# Designing a minibinder against an Acetobacter monooxygenase family protein

The surface this binder covers is made of helices, the edge of a sheet and a long loop, with charged side chains scattered among aromatic and aliphatic ones. It belongs to an antibiotic biosynthesis monooxygenase family protein from Acetobacter sp., and the sequence shown may be a single domain. All structures and binding effects here are model predictions, so experiments might show something different.

Target sequence: MFVVMNRFKVIPDREQAFRSRWLDREITLKGVPGFMSIRFMKEDSHADHVPYASETQWVSRTAYENWRVSDAFRSAHKDVGTGEPLTLEKRETRFYDILKTVE

Starting binder, a helical minibinder of 73 residues: SEQAEALLKKVEEKGFGPIAEDMKEYIDNAAKKGFPYKEDYLRMIELYKKMKSGEKLTAEEIEEIFDILYPDF

Structure prediction before any mutation:
Amino acid sequence: MFVVMNRFKVIPDREQAFRSRWLDREITLKGVPGFMSIRFMKEDSHADHVPYASETQWVSRTAYENWRVSDAFRSAHKDVGTGEPLTLEKRETRFYDILKTVE
Amino acid sequence: SEQAEALLKKVEEKGFGPIAEDMKEYIDNAAKKGFPYKEDYLRMIELYKKMKSGEKLTAEEIEEIFDILYPDF
């Protein structure tokens, strides 16, 4: 199993707009081949920004990669420079292979 | 990286036309209104010029373009 973690430094006054954008994109994951789950999270923080994270779990790295190049992903995620930034900087992305799960 | 190479392969299969159109739209919009991430704007111009000159983009460069045009969040 494969995990994608994104971390965001959300601008304090734009938190509601950031959450609203997530609602629009979350819907596009339903039914994607190999998609397992998504967690959208807010970190406890005392920083000058509001830290958020997303965790997306996939059956495989290949399933995630197929989604990233899909027409559905491109149309739902296209950003051609028309909006104001919601974060102080670009998201940080990390990839993980799940070695073990204990339930 | 493995992800960059896989992305490049899939983009080559579909052709670069749609990506080039989105790159141009991004540059034109950013030029009109000023821009949320200056580094991304400057990088996009550099990569667009490279593509239009006929130079082959690396897998990492294609991944950079995708991360700017189609952010995963």
């Amino acid at each position: 199993m494969f995990v994608v973690m994104n971390r965001f430094k959300v601008i304090p006054d734009r938190e509601q707009a950031f959450r609203s954008r997530w609602l629009d994109r979350e819907i596009t994951l339903k039914g994607v081949p190999g998609f397992m789950s998504i967690r959208f999270m807010k970190e406890d923080s005392h920083a000058d920004h509001v830290p958020y994270a997303s965790e997306t779990q996939w059956v495989s790295r290949t399933a995630y990669e197929n989604w990233r190049v899909s027409d559905a992903f491109r149309s739902a995620h296209k950003d051609v420079g028309t909006g104001e930034p919601l974060t102080l900087e670009k998201r940080e992305t990390r990839f993980y292979d799940i070695l073990k799960t204990v339930e | 990286s493995e992800q960059a190479e896989a992305l490049l392969k899939k983009v080559e299969e579909k052709g670069f036309g749609p990506i080039a159109e989105d790159m141009k739209e991004y540059i034109d919009n950013a030029a009109k209104k000023g821009f949320p991430y200056k580094e991304d704007y400057l990088r996009m111009i550099e990569l667009y010029k490279k593509m239009k000159s006929g130079e082959k983009l690396t897998a990492e460069e294609i991944e950079e373009i995708f991360d700017i045009l189609y952010p995963d969040f």

Each step makes substitutions in the current lead, the best binder so far, and compares the variant with it. The starting binder is the first lead.

## Step 1: D22N+F73V

Q: Binder D22, in helix 2, forms a salt bridge with target K78. The binder's terminal F73 rests against target F8, F18, R21 and W22. Is it true that D22N+F73V leaves predicted binding unaffected?

A: Yes, essentially unaffected, so the lead stays. The binder shifts, N22 hydrogen-bonds to target R74, and V73 settles against target W67, F73 and H77. The new contacts may offset those lost.

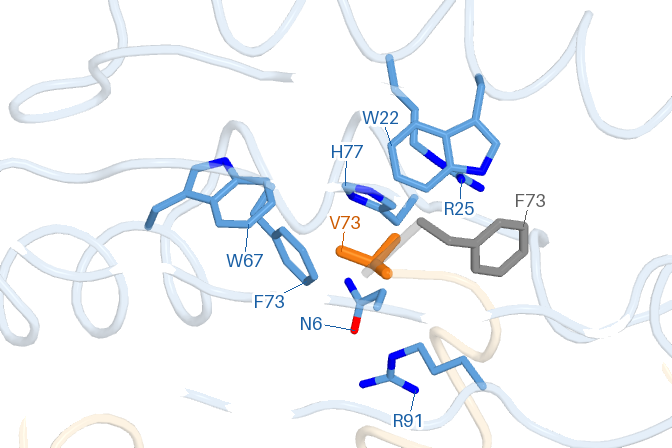
F73V near target W22, W67 and H77, with the old side chain gray, the new one orange and target residues blue. Dashes in these pictures mark polar contacts in a single prediction; some don't hold up in repeat predictions, and the text doesn't count them.

## Step 2: L7Y+D22W

Q: Binder L7, in helix 1, touches target V69, and binder D22 pairs with target K78. Assume L7Y+D22W is introduced. Is binding predicted to drop?

A: No, it is predicted to stay level, and neither substitution is kept. In a shifted pose, Y7 spans target E65, R68 and V69, hydrogen-bonding to R68, while W22 lies against target R74. Larger rings appear to fit without a net benefit.

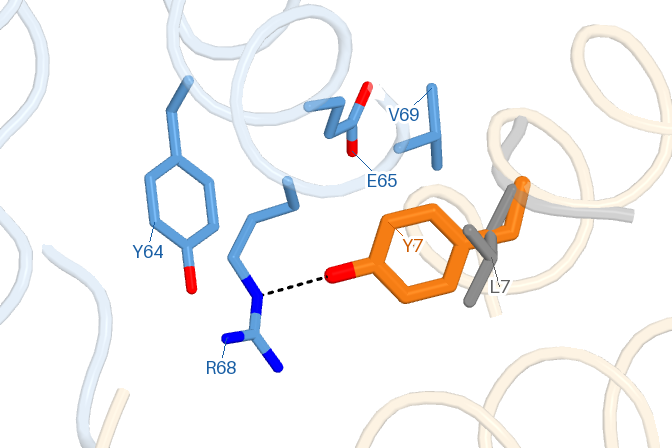
L7Y beside target E65, R68 and V69.

## Step 3: E25D+P71E

Q: Binder E25, in helix 2, pairs with target K78 and touches V80. Binder P71, in the tail, touches target D79 and hydrogen-bonds through its backbone to R25 and H77. Is E25D+P71E predicted to be better, worse or the same as the current lead?

A: Better, and both substitutions carry forward. D25 keeps the bridge to target K78, and E71 forms one with target R21. An acid plausibly suits this arginine-rich area, though either substitution could be responsible.

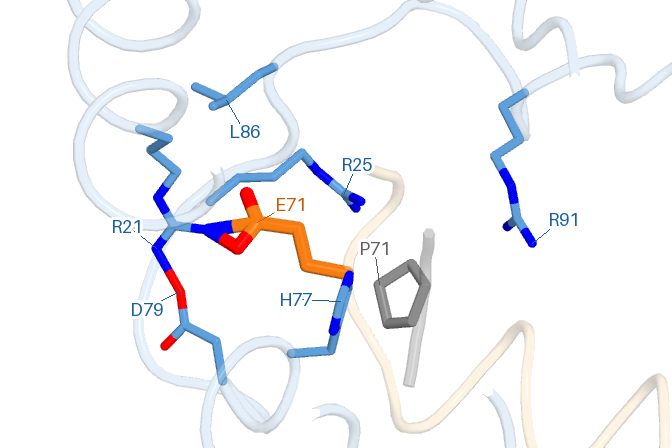
P71E near target R21, R25 and H77.

## Step 4: Y26E

Q: Binder Y26, in helix 2, leans on target V80. If the Y26E variant is made, is it expected to lose grip?

A: Yes, its predicted grip loosens greatly, and Y26 stays. The variant cannot be placed reliably on the target. A charged carboxylate is probably a poor replacement for a ring beside valine, and it may also disturb the binder's own packing.

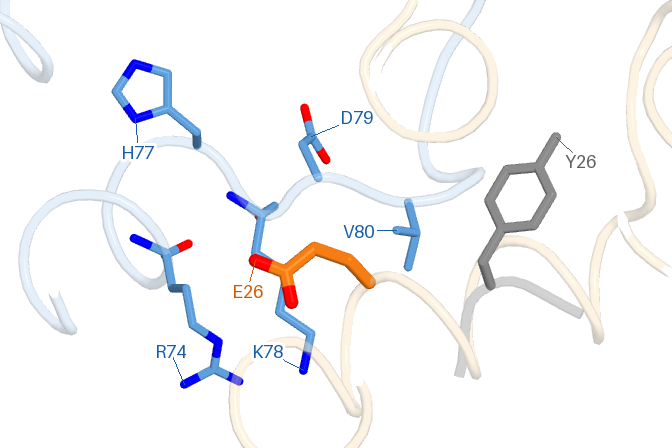
Y26E near target K78, D79 and V80, with the variant laid onto the earlier design's pose.

## Step 5: E71N

Q: Binder E71 forms a salt bridge with target R21. With E71N, is modelled binding tightened or loosened?

A: Seemingly neither, so E71 remains. N71 only grazes target R25, H77 and R91. The salt bridge therefore looks dispensable, and charge at this position is unlikely to explain step 3 by itself.

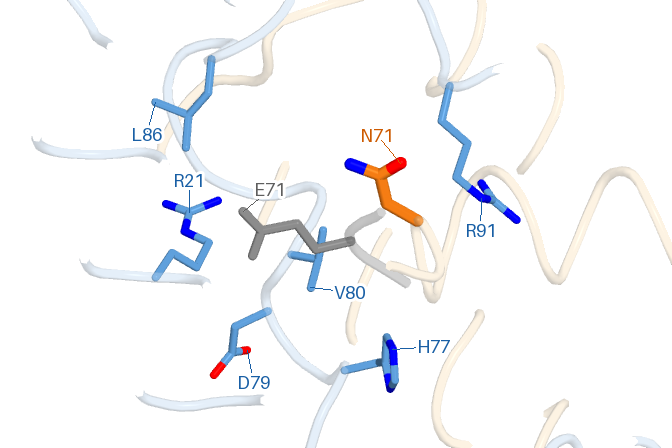
E71N near target R21, H77 and R91.

## Step 6: F66I

Q: Binder F66, in helix 4, sits against target R68 and F73. Is the F66I variant a stronger binder in the predictions?

A: No, it is predicted to be weaker and is set aside. I66 hardly reaches target R68 and V69, and the binder's terminal F73 loses target F18 and R21. A short, branched side chain apparently cannot cover the surface that the flat ring does.

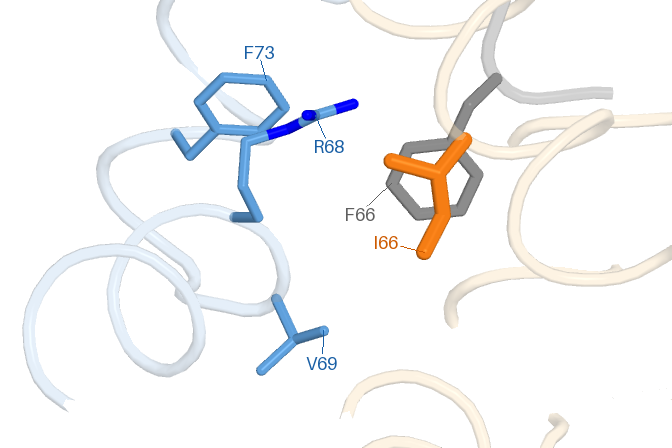
F66I beside target R68, V69 and F73.

## Step 7: L7D+F66H

Q: Binder L7 now only brushes target R68 and V69, while binder F66 rests on target R68 and F73. Is it true that L7D+F66H leaves predicted binding unaffected?

A: No, predicted binding drops sharply, and the lead stands. No dependable pose emerges. Both substitutions put polar groups in place of hydrophobic ones, which could harm the interface or the fold, but their effects cannot be separated.

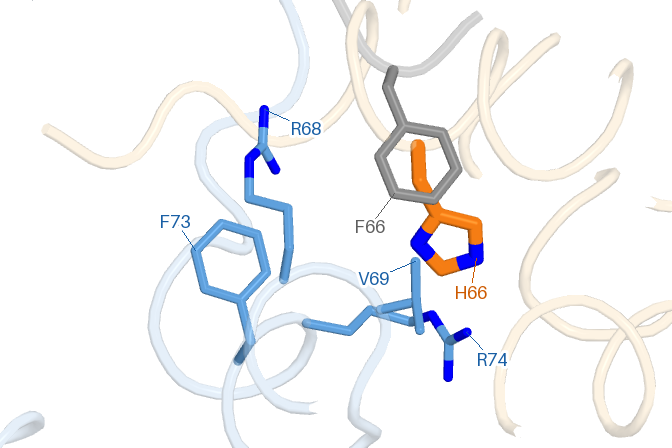
F66H near target R68, F73 and R74.

## Step 8: D22E

Q: In the current lead, binder D22 forms salt bridges with target R74 and K78. Assume D22E is introduced. Is binding predicted to drop?

A: Yes, it is predicted to drop, so D22 stays. The variant's placement is uncertain, leaving no contacts to explain the loss. Length alone is a doubtful reason, since the bulkier tryptophan is tolerated in the pair tried in step 2.

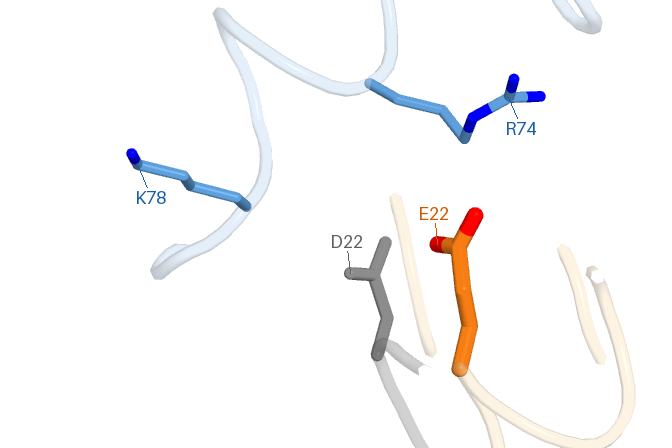
D22E beside target R74 and K78.

## Step 9: D28E+E71P

Q: Binder D28, in helix 2, has no consistent target contact, and binder E71 pairs with target R21. Is D28E+E71P predicted to be better, worse or the same as the current lead?

A: Worse, and the pair is dropped. E28 remains out of contact, while P71 lies against target V80 and G81. Binder D72 loses its bridge to target R91. Since asparagine is tolerated at 71, proline's rigidity is a likelier cause than lost charge, though D28E may contribute.

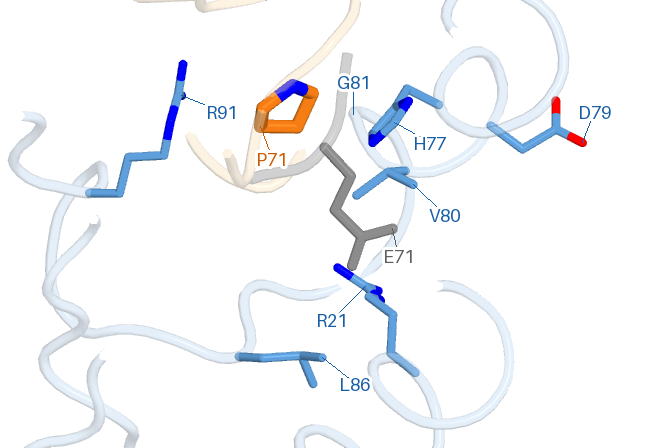
E71P near target R21, V80 and G81.

## Step 10: F66E+D72Q

Q: Binder F66 contacts target R68 and F73, and binder D72, in the tail, pairs with target R91. If the F66E+D72Q variant is made, is it expected to lose grip?

A: Yes, its predicted grip loosens, and the lead is unchanged. E66 bridges to target R68 but leaves target F73. Q72 hydrogen-bonds to target Y64 and touches R68 and R91. Losing the ring at 66 is a plausible cause, as in step 6, but is not isolated here.

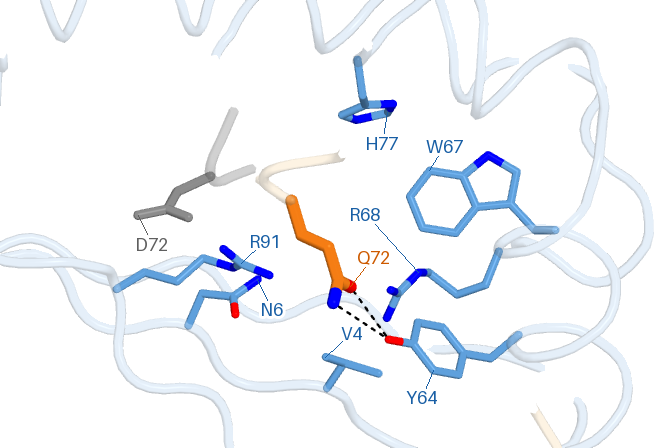
D72Q near target Y64, R68 and R91.

## Step 11: F66Y

Q: Binder F66 still lies against target R68 and F73. With F66Y, is modelled binding tightened or loosened?

A: Tightened, by the look of it, and this variant becomes the current lead. Y66 preserves both contacts and adds a hydrogen bond to the backbone of target R68. Tyrosine probably succeeds by adding a polar anchor while keeping the six-membered ring that isoleucine, histidine and glutamate lack.

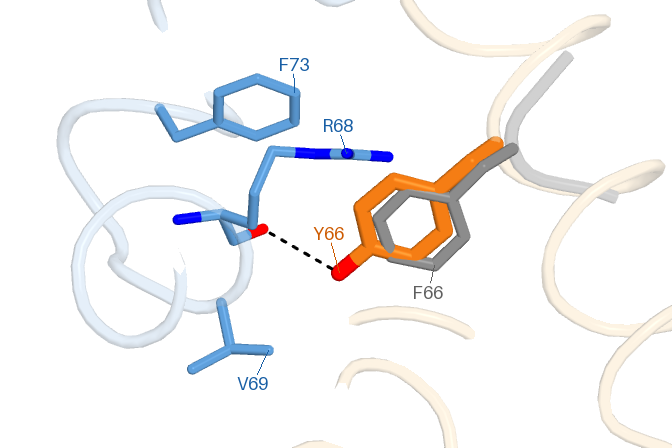
F66Y beside target R68, V69 and F73.

## Step 12: D72Q+F73D

Q: Binder D72 now makes only glancing contact with target R25 and R91, and binder F73 rests on target W22 and R25. Is the D72Q+F73D variant a stronger binder in the predictions?

A: Yes, it is predicted to be stronger, and both substitutions join the lead. Q72 touches target V80 and forms a backbone-to-backbone hydrogen bond with R91. D73 bridges to target R21 and R25 and touches F18, while binder E63 gains a bridge to target R68. A terminal acid seems well matched to two arginines, but the credit belongs to the pair.

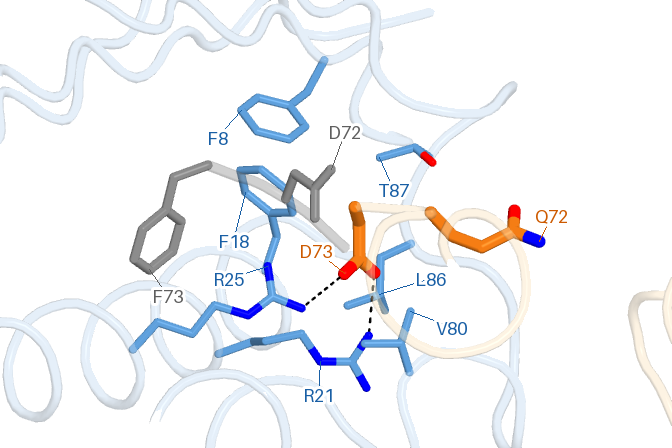
D72Q+F73D near target F18, R21, R25 and V80, with the old binder laid onto the new pose.

## Step 13: Q3E+K33Q

Q: Binder Q3, in helix 1, hydrogen-bonds to target E65 and touches F95. Binder K33, in helix 2, has no lasting target contact. Is it true that Q3E+K33Q leaves predicted binding unaffected?

A: No, predicted binding drops, and neither is kept. E3 retains target F95 and pairs with R68, but loses the bond to E65. Q33 scarcely meets target T82. Binder E63 loses its own bridge to target R68, so the new pairing may be only a trade.

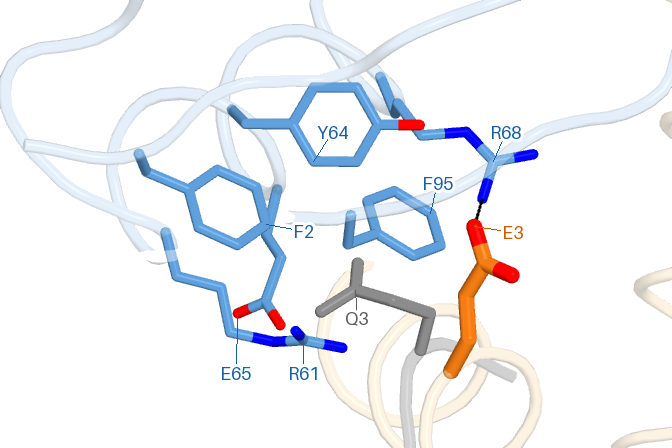
Q3E near target E65, R68 and F95.

## Step 14: Q3E

Q: Binder Q3 again starts against target E65 and F95. Assume Q3E is introduced alone. Is binding predicted to drop?

A: Yes, it is predicted to drop, so Q3 stays. E3 keeps only target F95, and binder A6, E63 and Q72 also lose contacts. Glutamine can donate a hydrogen bond to target E65, whereas glutamate would tend to repel it. This substitution may be enough to explain step 13.

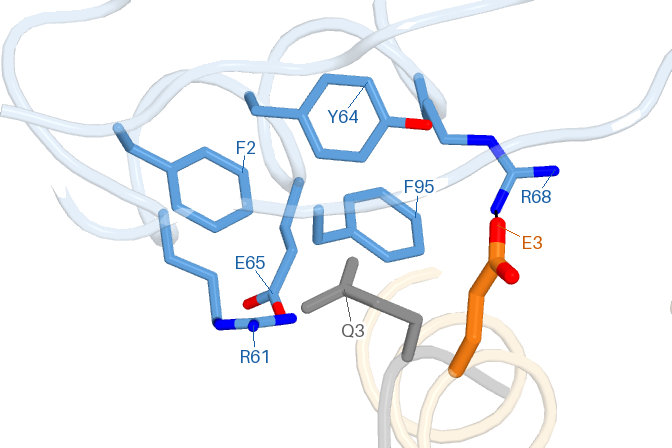
Q3E alone, near target E65, R68 and F95.

## Step 15: K10W+K14V

Q: In helix 1, binder K10 lies along target E65, N66 and V69, hydrogen-bonding to N66, and binder K14 touches V69. Is K10W+K14V predicted to be better, worse or the same as the current lead?

A: Worse, so both lysines remain. W10 contacts target V69 and R74, V14 falls out of contact, and binder P18 loses target R74. Lysine's combination of a long nonpolar stem and polar tip may suit this mixed surface better.

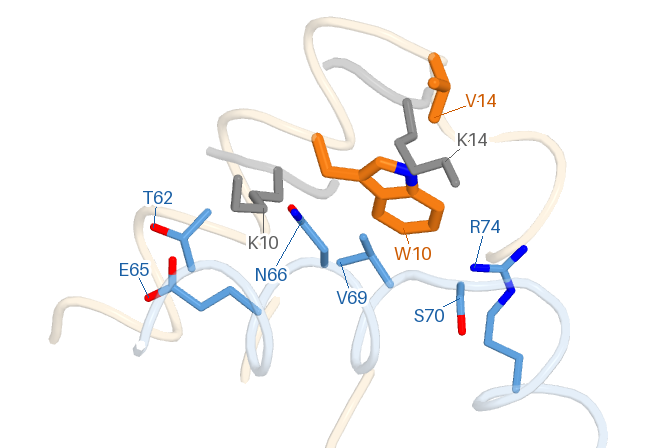
K10W+K14V near target E65, N66, V69 and R74.

## Step 16: P18W

Q: Binder P18, in helix 2, touches target R74 and hydrogen-bonds to it through the backbone. If the P18W variant is made, is it expected to lose grip?

A: No, its predicted grip stays about the same, and P18 is retained. W18 covers target V69 and R74, and binder E21 gains a bridge to R74. Binder Q3 loses its bond to target E65 and binder Y70 loses target R74, so gains and losses may cancel.

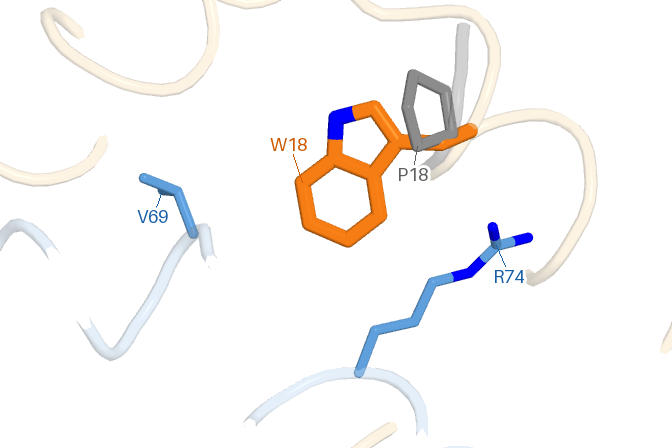
P18W beside target V69 and R74.

## Step 17: A6K+L69M

Q: Binder A6, in helix 1, touches target E65. Binder L69, in helix 4, skims the target from H77 to G81. With A6K+L69M, is modelled binding tightened or loosened?

A: Loosened, by the look of it, and the lead holds. K6 bridges to target E65 but comes close to the positive R61, and binder Q3 loses its bond to E65. M69 remains marginal. Repulsion and competition for E65 could outweigh the new bridge, although L69M cannot be ruled out.

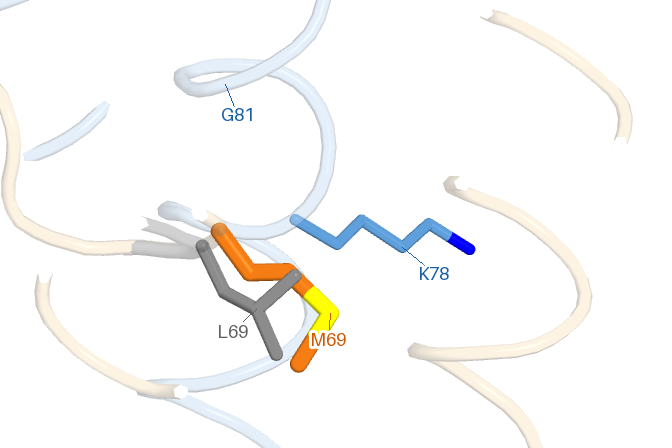
L69M near target K78 and G81.

## Step 18: Q3V

Q: Binder Q3 hydrogen-bonds to target E65 and rests on F95. Is the Q3V variant a stronger binder in the predictions?

A: No, it is predicted to be far weaker and is discarded. V3 loses target F95 and only grazes E65, R68 and V69. Binder A6, L7 and P18 lose contacts too. Valine probably lacks both the reach that glutamate retains and the hydrogen-bond donor that glutamine supplies.

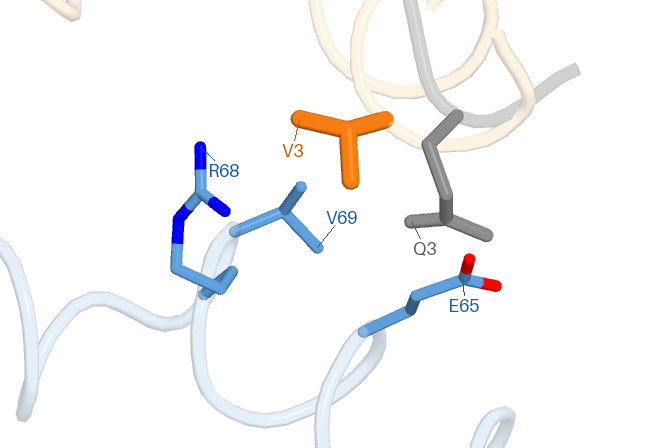
Q3V near target E65, R68 and V69, with the old binder laid onto the new pose.

## What this target wants from a binder

The best design is the lead from step 12, carrying E25D+F66Y+P71E+D72Q+F73D. It is predicted to bind far better than the starting binder, with a confidently modelled interface.

Final sequence: SEQAEALLKKVEEKGFGPIAEDMKDYIDNAAKKGFPYKEDYLRMIELYKKMKSGEKLTAEEIEEIYDILYEQD

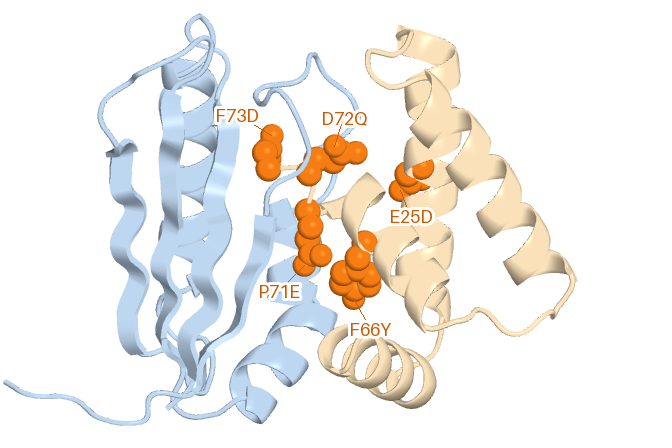
The final complex, with the target pale blue, the binder pale orange and side chains that differ from the start as orange spheres.

The predictions favor tyrosine at binder position 66, where it covers target R68 and F73 and bonds to the R68 backbone. Binder Y70 adds a second ring against target F73, R74, H77 and K78, though it is never varied. In the tail, they favor Q72 together with D73, whose acid meets target R21 and R25. Binder E71 ends up paired with target R68 and R91, although asparagine serves about equally well in an earlier lead.

Along helix 1, the predictions favor glutamine at 3, facing target E65 and F95. Small A6 and the lysines at 10 and 14 are also worth keeping, on the evidence of paired substitutions only. In helix 2, they favor tyrosine over glutamate at 26, beside the target's V80–G81 loop, and aspartate over glutamate at 22, facing target R74.

They argue against glutamate or valine at 3, isoleucine or small polar replacements for the ring at 66 and, less certainly, proline at 71. Extra bulk at 18 brings no predicted gain, and a new salt bridge can fail to help when existing contacts are lost along with it.